The target is a PLAT domain-containing protein from Bacillus.

Target sequence: MGYYVDFKTGTVKDSGTDATVTLVIQDEQNKPHRFEISDTNGNCFESGSYTSFSLHPANDLGNINTINVSHDNTGTNPGWYLEFVIIRKDGEYWSFPYSGWISQNTSLSISLEKFPLPLSSNTIIKEIPKPKEEGLS

Starting nanobody, numbered sequentially along the chain: EVQLVESGGGLVQPGGSLRLSCTASGMKYIPFIMGWYRQAPGNQRELAATINFFDRTNYADSVKGRFTISRDKNTVYLQMNSLKPEDTAVYYCHLEEFPRGSGSDEYWGQGTQVTVSS

Modelled complex:
């Protein structure tokens, strides 16, 4: 109750996927929680899409620092360019940047670390922080 | 209340350069995606380049290697080098924000004309 995940698929050609996506969230105690993301109409991960899904974990996940995103490489063009993932609960959210491929030629499973954002989406942003330059290029 | 203010367009000879800038006031949400779209006469508006909150970039094939998008806080820049007549278009600044629980909101600038002509 109250958990959602948002996926932003890239806008370049062939970024989307029809493959079945799996999300694993490590809770505050580092216990994994697995969710299969259903694509009920076959267009949830089209190029340029921003799609939200309800999650129903058995208990409160606490602070979320690490997730894993993968897909089963099914379908005609299964490679998926994922920009970022957002997990939200009751006005709080956690951001997980990637801007990369999840594909047979790269990796079908990736682990993402939380970007250090405020824990509440009600926080007014007075200065937009830049990522550390060490992680660029 | 989000407003996008563009500048930097103009007339330039083929092979020349221009730098566009766009400042977004009133932004409230992270993450976001900023970018530039362009529309030539008689054509549909098309993506040129994007940059997200994490400074990851994407480019249309037609501009790769010639255009560079960058960001400083709420200002996005498009450095356009080796300009060709086919780059002539109105260039629009674009912002996509992701408000809590409501999907995304999109905002557009008024556009700035870029003309590449001898």
């Amino acid at each position: 109750m109250g958990y959602y995940v948002d996926f932003k698929t890239g806008t370049v050609k062939d970024s989307g996927t029809d493959a079945t996506v799996t999300l694993v969230i490590q809770d505050e105690q580092n216990k994994p929680h697995r969710f299969e993301i259903s694509d009920t109409n076959g267009n949830c991960f089209e190029s340029g899409s921003y799609t939200s899904f309800s999650l129903h974990p058995a208990n409160d996940l606490g602070n979320i620092n690490t997730i894993n995103v993968s897909h089963d490489n099914t379908g005609t063009n299964p490679g998926w360019y994922l920009e970022f993932v957002i997990i939200r609960k009751d006005g709080e959210y956690w951001s997980f940047p990637y801007s990369g491929w999840i594909s047979q030629n790269t990796s079908l499973s990736i682990s993402l670390e939380k970007f250090p954002l405020p824990l509440s989406s009600n926080t007014i942003i007075k200065e937009i922080p830049k990522p550390k330059e060490e992680g660029l290029s | 209340e989000v407003q996008l203010v563009e500048s930097g367009g103009g007339l330039v000879q083929p092979g020349g350069s221009l730098r566009l800038s766009c400042t977004a006031s009133g932004m409230k949400y992270i993450p976001f995606i900023m970018g530039w779209y362009r529309q030539a006469p008689g054509n549909q508006r098309e993506l040129a380049a994007t940059i997200n909150f994490f400074d990851r970039t994407n480019y249309a094939d037609s501009v790769k290697g010639r255009f560079t998008i960058s960001r400083d806080k709420n200002t996005v820049y498009l450095q356009m080098n080796s300009l060709k007549p086919e780059d002539t278009a109105v260039y629009y600044c674009h912002l996509e924000e992701f408000p809590r629980g409501s999907g995304s909101d999109e905002y557009w600038g008024q556009g700035t004309q870029v003309t590449v002509s001898s």

Every structure and every effect on binding described here is a computational prediction, not a measurement.

The first candidate carries I30V and I33V in CDR1 and is predicted to bind worse than the starting nanobody. Originally, binder Ile30 rests against target Ile125, and binder Ile33 against target Lys8 and Phe84. With the shorter valines, the binder cannot be placed reliably. Lost hydrophobic packing is a plausible cause, though neither substitution can be singled out.

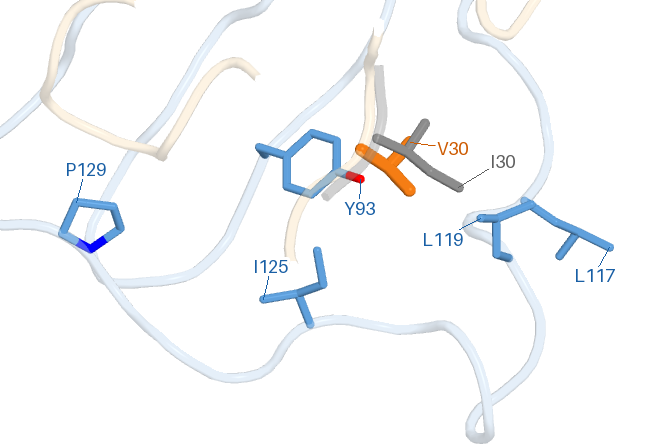
I30V near target Tyr93, Leu117 and Ile125, with the old side chain in gray, the new one in orange and target residues in blue. Here and below, any dashes link polar atoms that lie close in one sampled model; the description keeps to bonds found in a majority of the models.

Combining R56Y in CDR2 with F98Y in CDR3 is predicted to destabilize the complex. In the parent sequence, meaning the best design so far, Arg56 touches target Ser99, while Phe98 sits among target Lys8, Tyr50 and Phe84. An added hydroxyl could be costly to bury there, but the candidate's structure is too uncertain to tell.

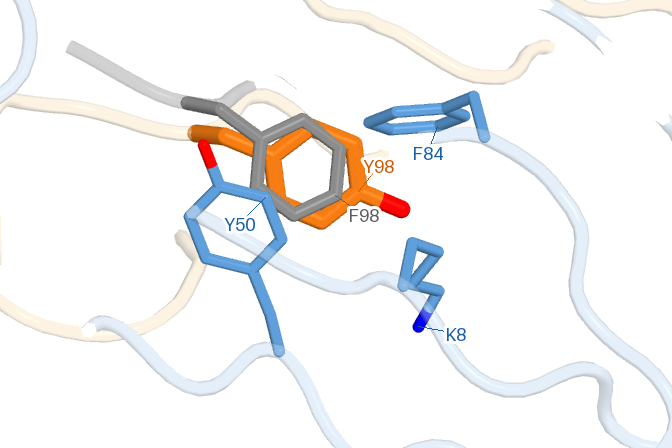
F98Y with target Lys8, Tyr50 and Phe84.

With E96D in CDR3, the nanobody is predicted to bind worse. Binder Glu96 forms a salt bridge with target Lys8, whereas the aspartate version yields no dependable binding arrangement. Aspartate keeps the charge but is one methylene shorter, which suggests that reach matters.

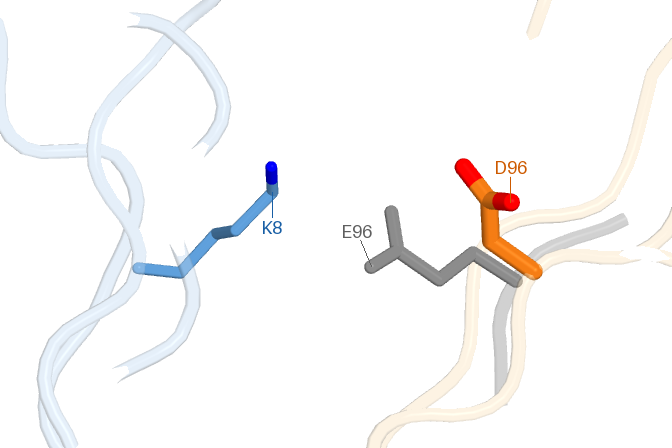
E96D beside target Lys8.

P31F in CDR1 and F54W in CDR2 are together predicted to stabilize the complex. Binder Pro31 lies against target Phe84 and Ile86, while phenylalanine keeps Ile86 and reaches Tyr93, Ser95 and Leu117. Binder Trp54 presents a larger ring to the same target residues as before: Phe84, Ser95, Pro97 and Phe115. Fuller coverage of this largely hydrophobic surface probably helps, although the credit cannot be divided.

The binder also shifts, bringing its Tyr29 onto target Ile125 and its Pro99 onto target Arg88. Less favorably, its Asn52 loses a hydrogen bond to target Ser99, and its Arg100 approaches the like charge of target Lys8. Both substitutions enter the parent sequence.

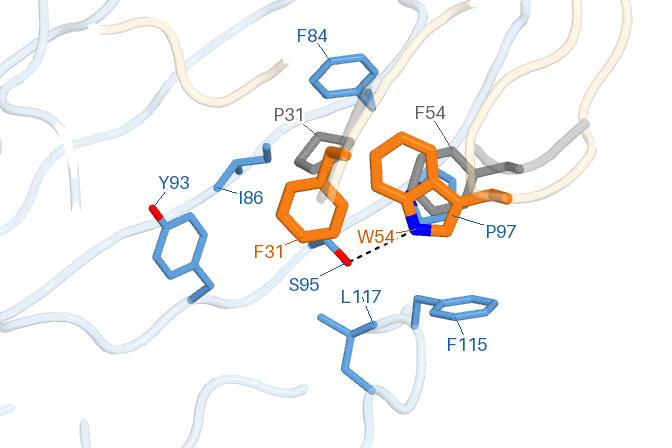
P31F and F54W with target Phe84, Ile86, Tyr93, Ser95, Pro97, Phe115 and Leu117.

A candidate with P99A and G101F in CDR3 is predicted to bind worse. Binder Pro99 contacts target Arg88 and Ile125, but alanine only grazes Tyr50. Binder Phe101 takes up the contact with Arg88, where glycine merely brushed target Pro129 and Lys132. As the binder moves, its Tyr29 leaves target Ile125, and its Phe31 and Phe53 leave target Leu117. Proline and glycine have unusual backbone preferences, so replacing them may reshape the loop.

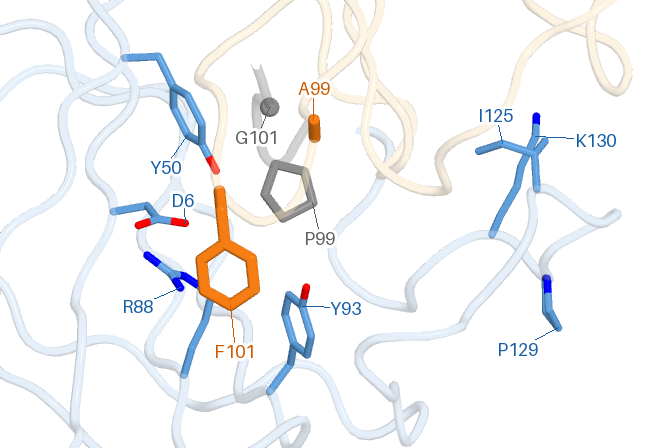
P99A and G101F near target Tyr50, Arg88, Ile125 and Pro129.

W54I in CDR2 is predicted to destabilize the complex. Isoleucine retains target Pro97 and Phe115 but gives up Phe84 and Ser95, and the binder again slips from its contacts with target Leu117 and Ile125. A compact, branched side chain apparently cannot span the surface that tryptophan covers.

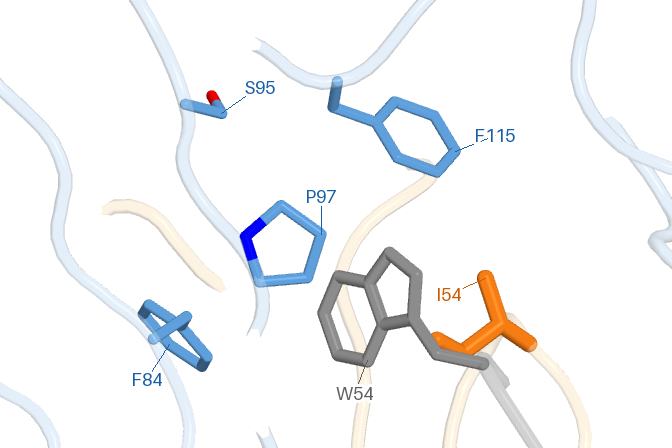
W54I with target Phe84, Ser95, Pro97 and Phe115.

Introducing Y29R in CDR1 gives a candidate that is predicted to bind better. Tyrosine leans on target Ile125, while arginine has no lasting partner on the target, so the contacts do not explain the gain. Arg29 is carried forward in the parent sequence.

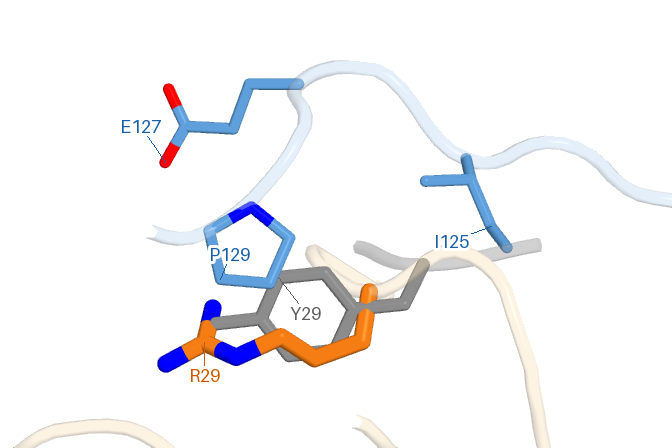
Y29R near target Ile125, Glu127 and Pro129.

R100D in CDR3 is predicted to destabilize the complex greatly. Binder Arg100 lies against target Tyr50, close to the positive Lys8. Aspartate removes that repulsion but leaves Tyr50, contacting and hydrogen bonding to target Tyr93 instead. In the shifted complex, binder Phe53 gains target Ile128, but binder Asn58 loses its hydrogen bonds to target Tyr81 and Glu83. Relieving a local charge conflict seems to cost more elsewhere than it returns.

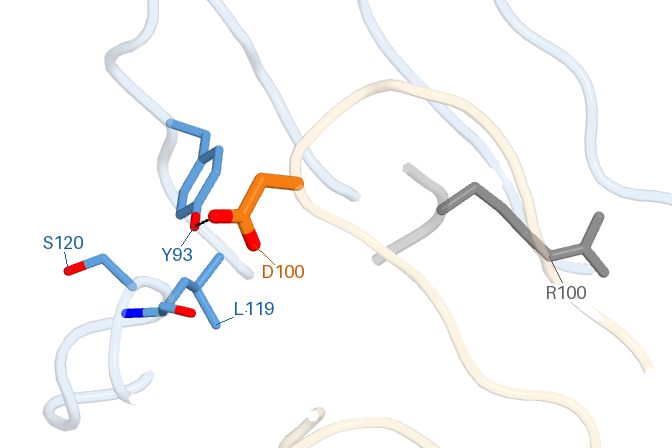
R100D near target Tyr93, Leu119 and Ser120, with the old binder laid onto the new pose.

The candidate bearing W54Y in CDR2 and F98L in CDR3 is predicted to bind far worse. In the parent sequence, Trp54 both covers its hydrophobic patch and hydrogen bonds to target Ser95, while Phe98 meets target Lys8, Tyr50 and Phe84. No trustworthy structure emerges for the candidate. Shrinking one ring system and removing the other may weaken both sites, but their shares are unknown.

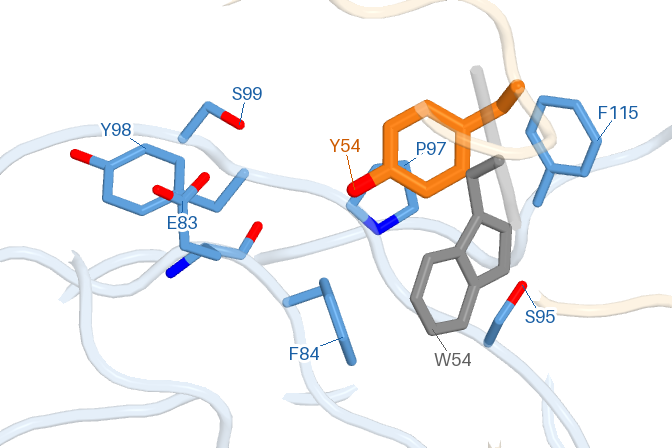
W54Y with target Phe84, Ser95, Pro97 and Phe115.

I30L in CDR1 leaves predicted binding about the same. Isoleucine sits against target Tyr93 and Ile128, whereas leucine, after a shift, only skims these and Ile125. Snug packing here appears dispensable, and the parent sequence keeps Ile30.

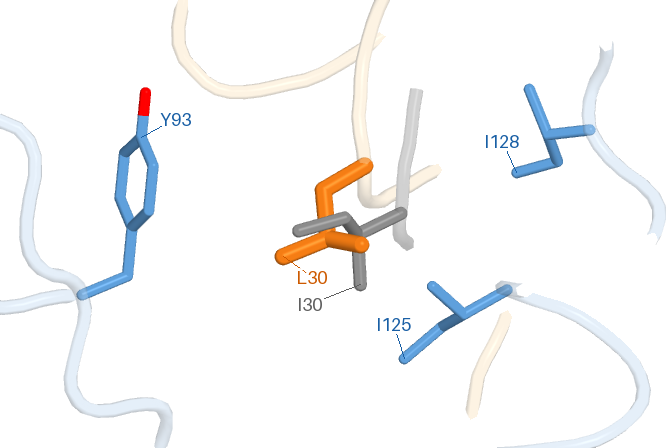
I30L with target Tyr93, Ile125 and Ile128.

R56K in CDR2 is predicted neither to stabilize nor to destabilize the complex appreciably. Arginine contacts target Pro97 and Ser99. Lysine preserves the charge but touches only Ser99 as the binder resettles, so this position's contact with Pro97 probably contributes little.

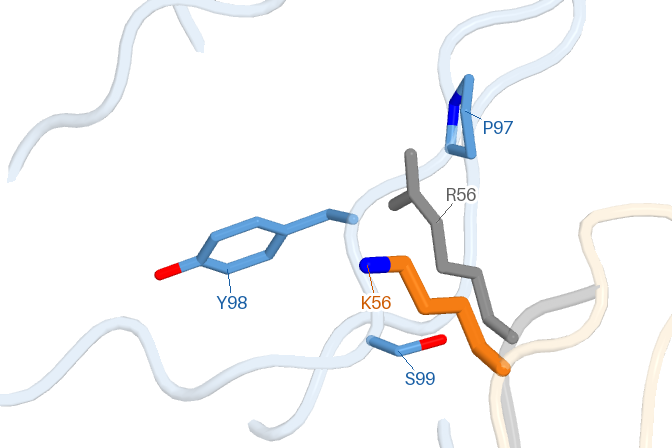
R56K beside target Pro97, Tyr98 and Ser99.

With R56M, the nanobody is predicted to bind about as well as the parent sequence. The binder shifts, and methionine adds target Tyr98 to the contacts with Pro97 and Ser99. The positive charge seems unnecessary, and the extra contact brings no evident benefit.

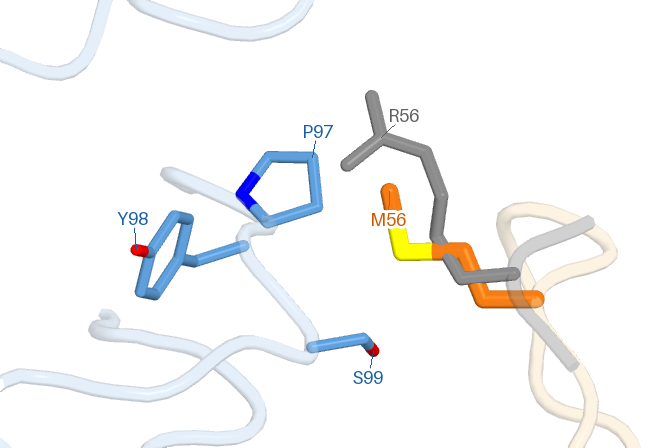
R56M beside target Pro97, Tyr98 and Ser99.

R56Y on its own leaves the predicted stability essentially unchanged. Tyrosine likewise covers target Pro97, Tyr98 and Ser99, and the parent sequence retains Arg56. This tolerance points to F98Y as the liability in the earlier pair, though that candidate had a different parent sequence.

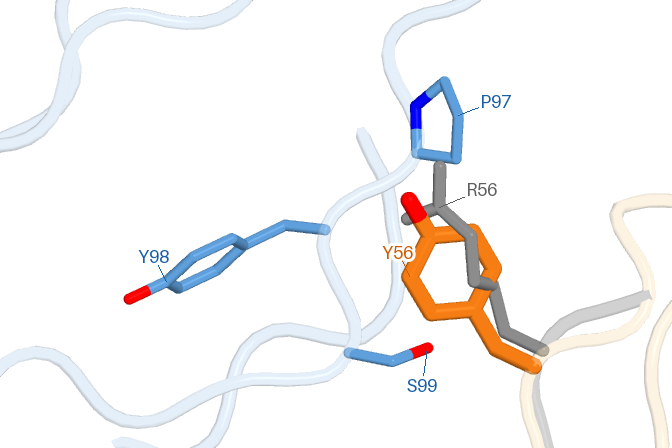
R56Y beside target Pro97, Tyr98 and Ser99.

Pairing I33F in CDR1 with P99L in CDR3 is predicted to destabilize the complex. Binder Phe33 keeps target Lys8 and Phe84 and adds Glu83, but binder Leu99 trades proline's contact with target Arg88 for a faint one with Tyr50. With the accompanying shift, binder Arg100 moves from target Tyr50 and Lys8 to Arg88, another positive charge. Either crowding at position 33 or a rearranged CDR3 could be responsible.

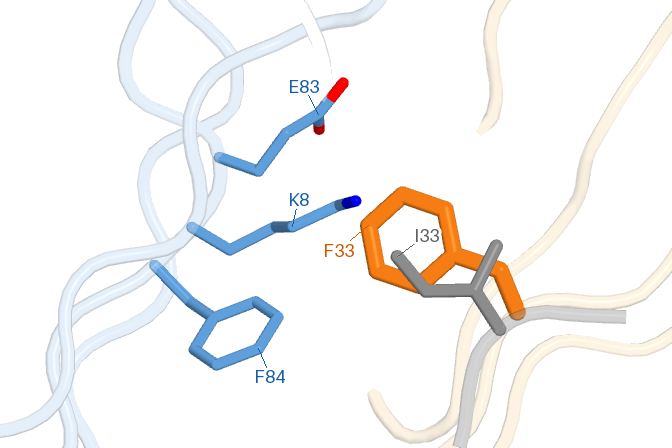
I33F with target Lys8, Glu83 and Phe84.

The F98T candidate, altered in CDR3, is predicted to bind far worse. Phenylalanine fits against the rings of target Tyr50 and Phe84 and alongside Lys8, whereas with threonine the binder finds no convincing placement. This single substitution isolates the importance of Phe98, whose space a small polar side chain probably cannot fill.

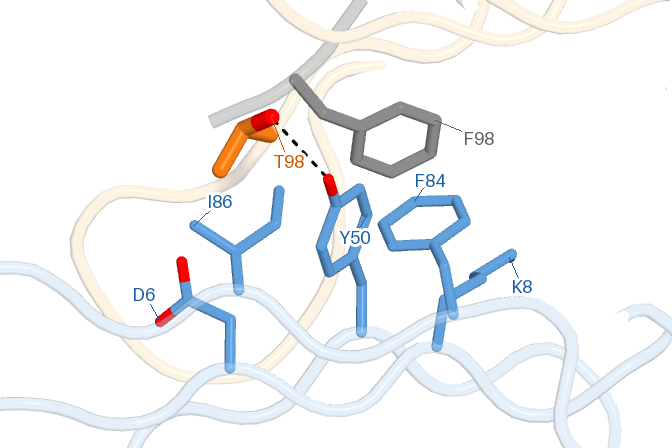
F98T with target Asp6, Lys8, Tyr50, Phe84 and Ile86.

D55Y and N58T, both in CDR2, are predicted to stabilize the complex greatly. Binder Asp55 has no persistent contact, but tyrosine hydrogen bonds to target Glu127 and lies along Ile128, Lys130 and Pro131. Binder Thr58 preserves asparagine's hydrogen bonds to target Tyr81 and Glu83, as well as its packing against Tyr81. The binder shifts so that its Ile33 reaches target Glu83 and its framework Tyr37 hydrogen bonds to target Thr11, while its Phe31 leaves target Tyr93. Engaging the target loop around Glu127 is a plausible source of the gain, but neither substitution is tested alone. Both are kept.

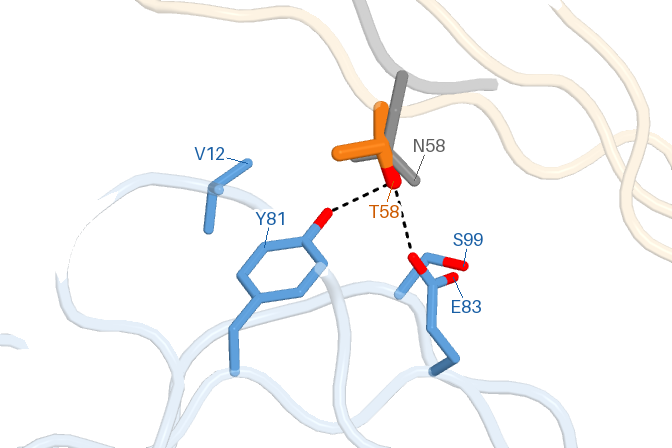
N58T with target Val12, Tyr81, Glu83 and Ser99.

The best design overall carries Y29R, P31F, F54W, D55Y and N58T. It has a confidently modelled interface and is predicted to bind far better than the starting nanobody.

Final sequence: EVQLVESGGGLVQPGGSLRLSCTASGMKRIFFIMGWYRQAPGNQRELAATINFWYRTTYADSVKGRFTISRDKNTVYLQMNSLKPEDTAVYYCHLEEFPRGSGSDEYWGQGTQVTVSS

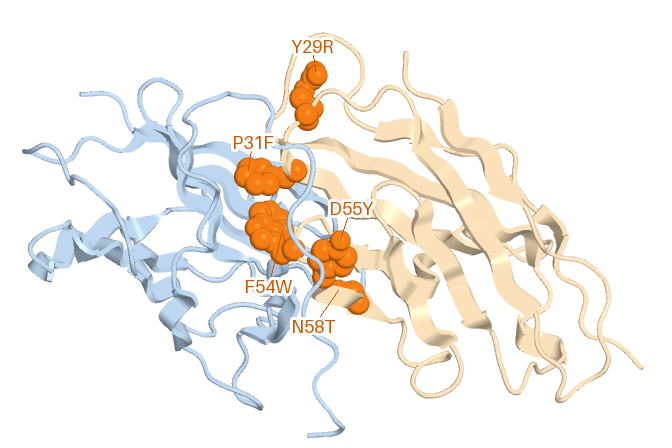
The whole final complex, with the target in pale blue, the binder in pale orange and side chains that differ from the start as orange spheres.

Against this target, the predictions favor large aromatic side chains over the strand surface around target Phe84 and its neighboring loops. On the binder, that means phenylalanine at 98 and tryptophan at 54, each supported by a single substitution, along with phenylalanine at 31, which arrives as part of a pair. They also favor glutamate at 96, long enough to reach target Lys8, and the combination of Tyr55 against the target's Glu127 to Pro131 loop with Thr58 hydrogen bonding to target Tyr81 and Glu83.

Binder position 29 does better with arginine than tyrosine for reasons that remain unclear, while 56 accepts varied side chains and 30 accepts leucine. The predictions argue against shrinking binder residues 54, 96 or 98 and against placing aspartate at 100. On the weaker evidence of paired substitutions, they also discourage replacing the binder's Ile33 or Pro99.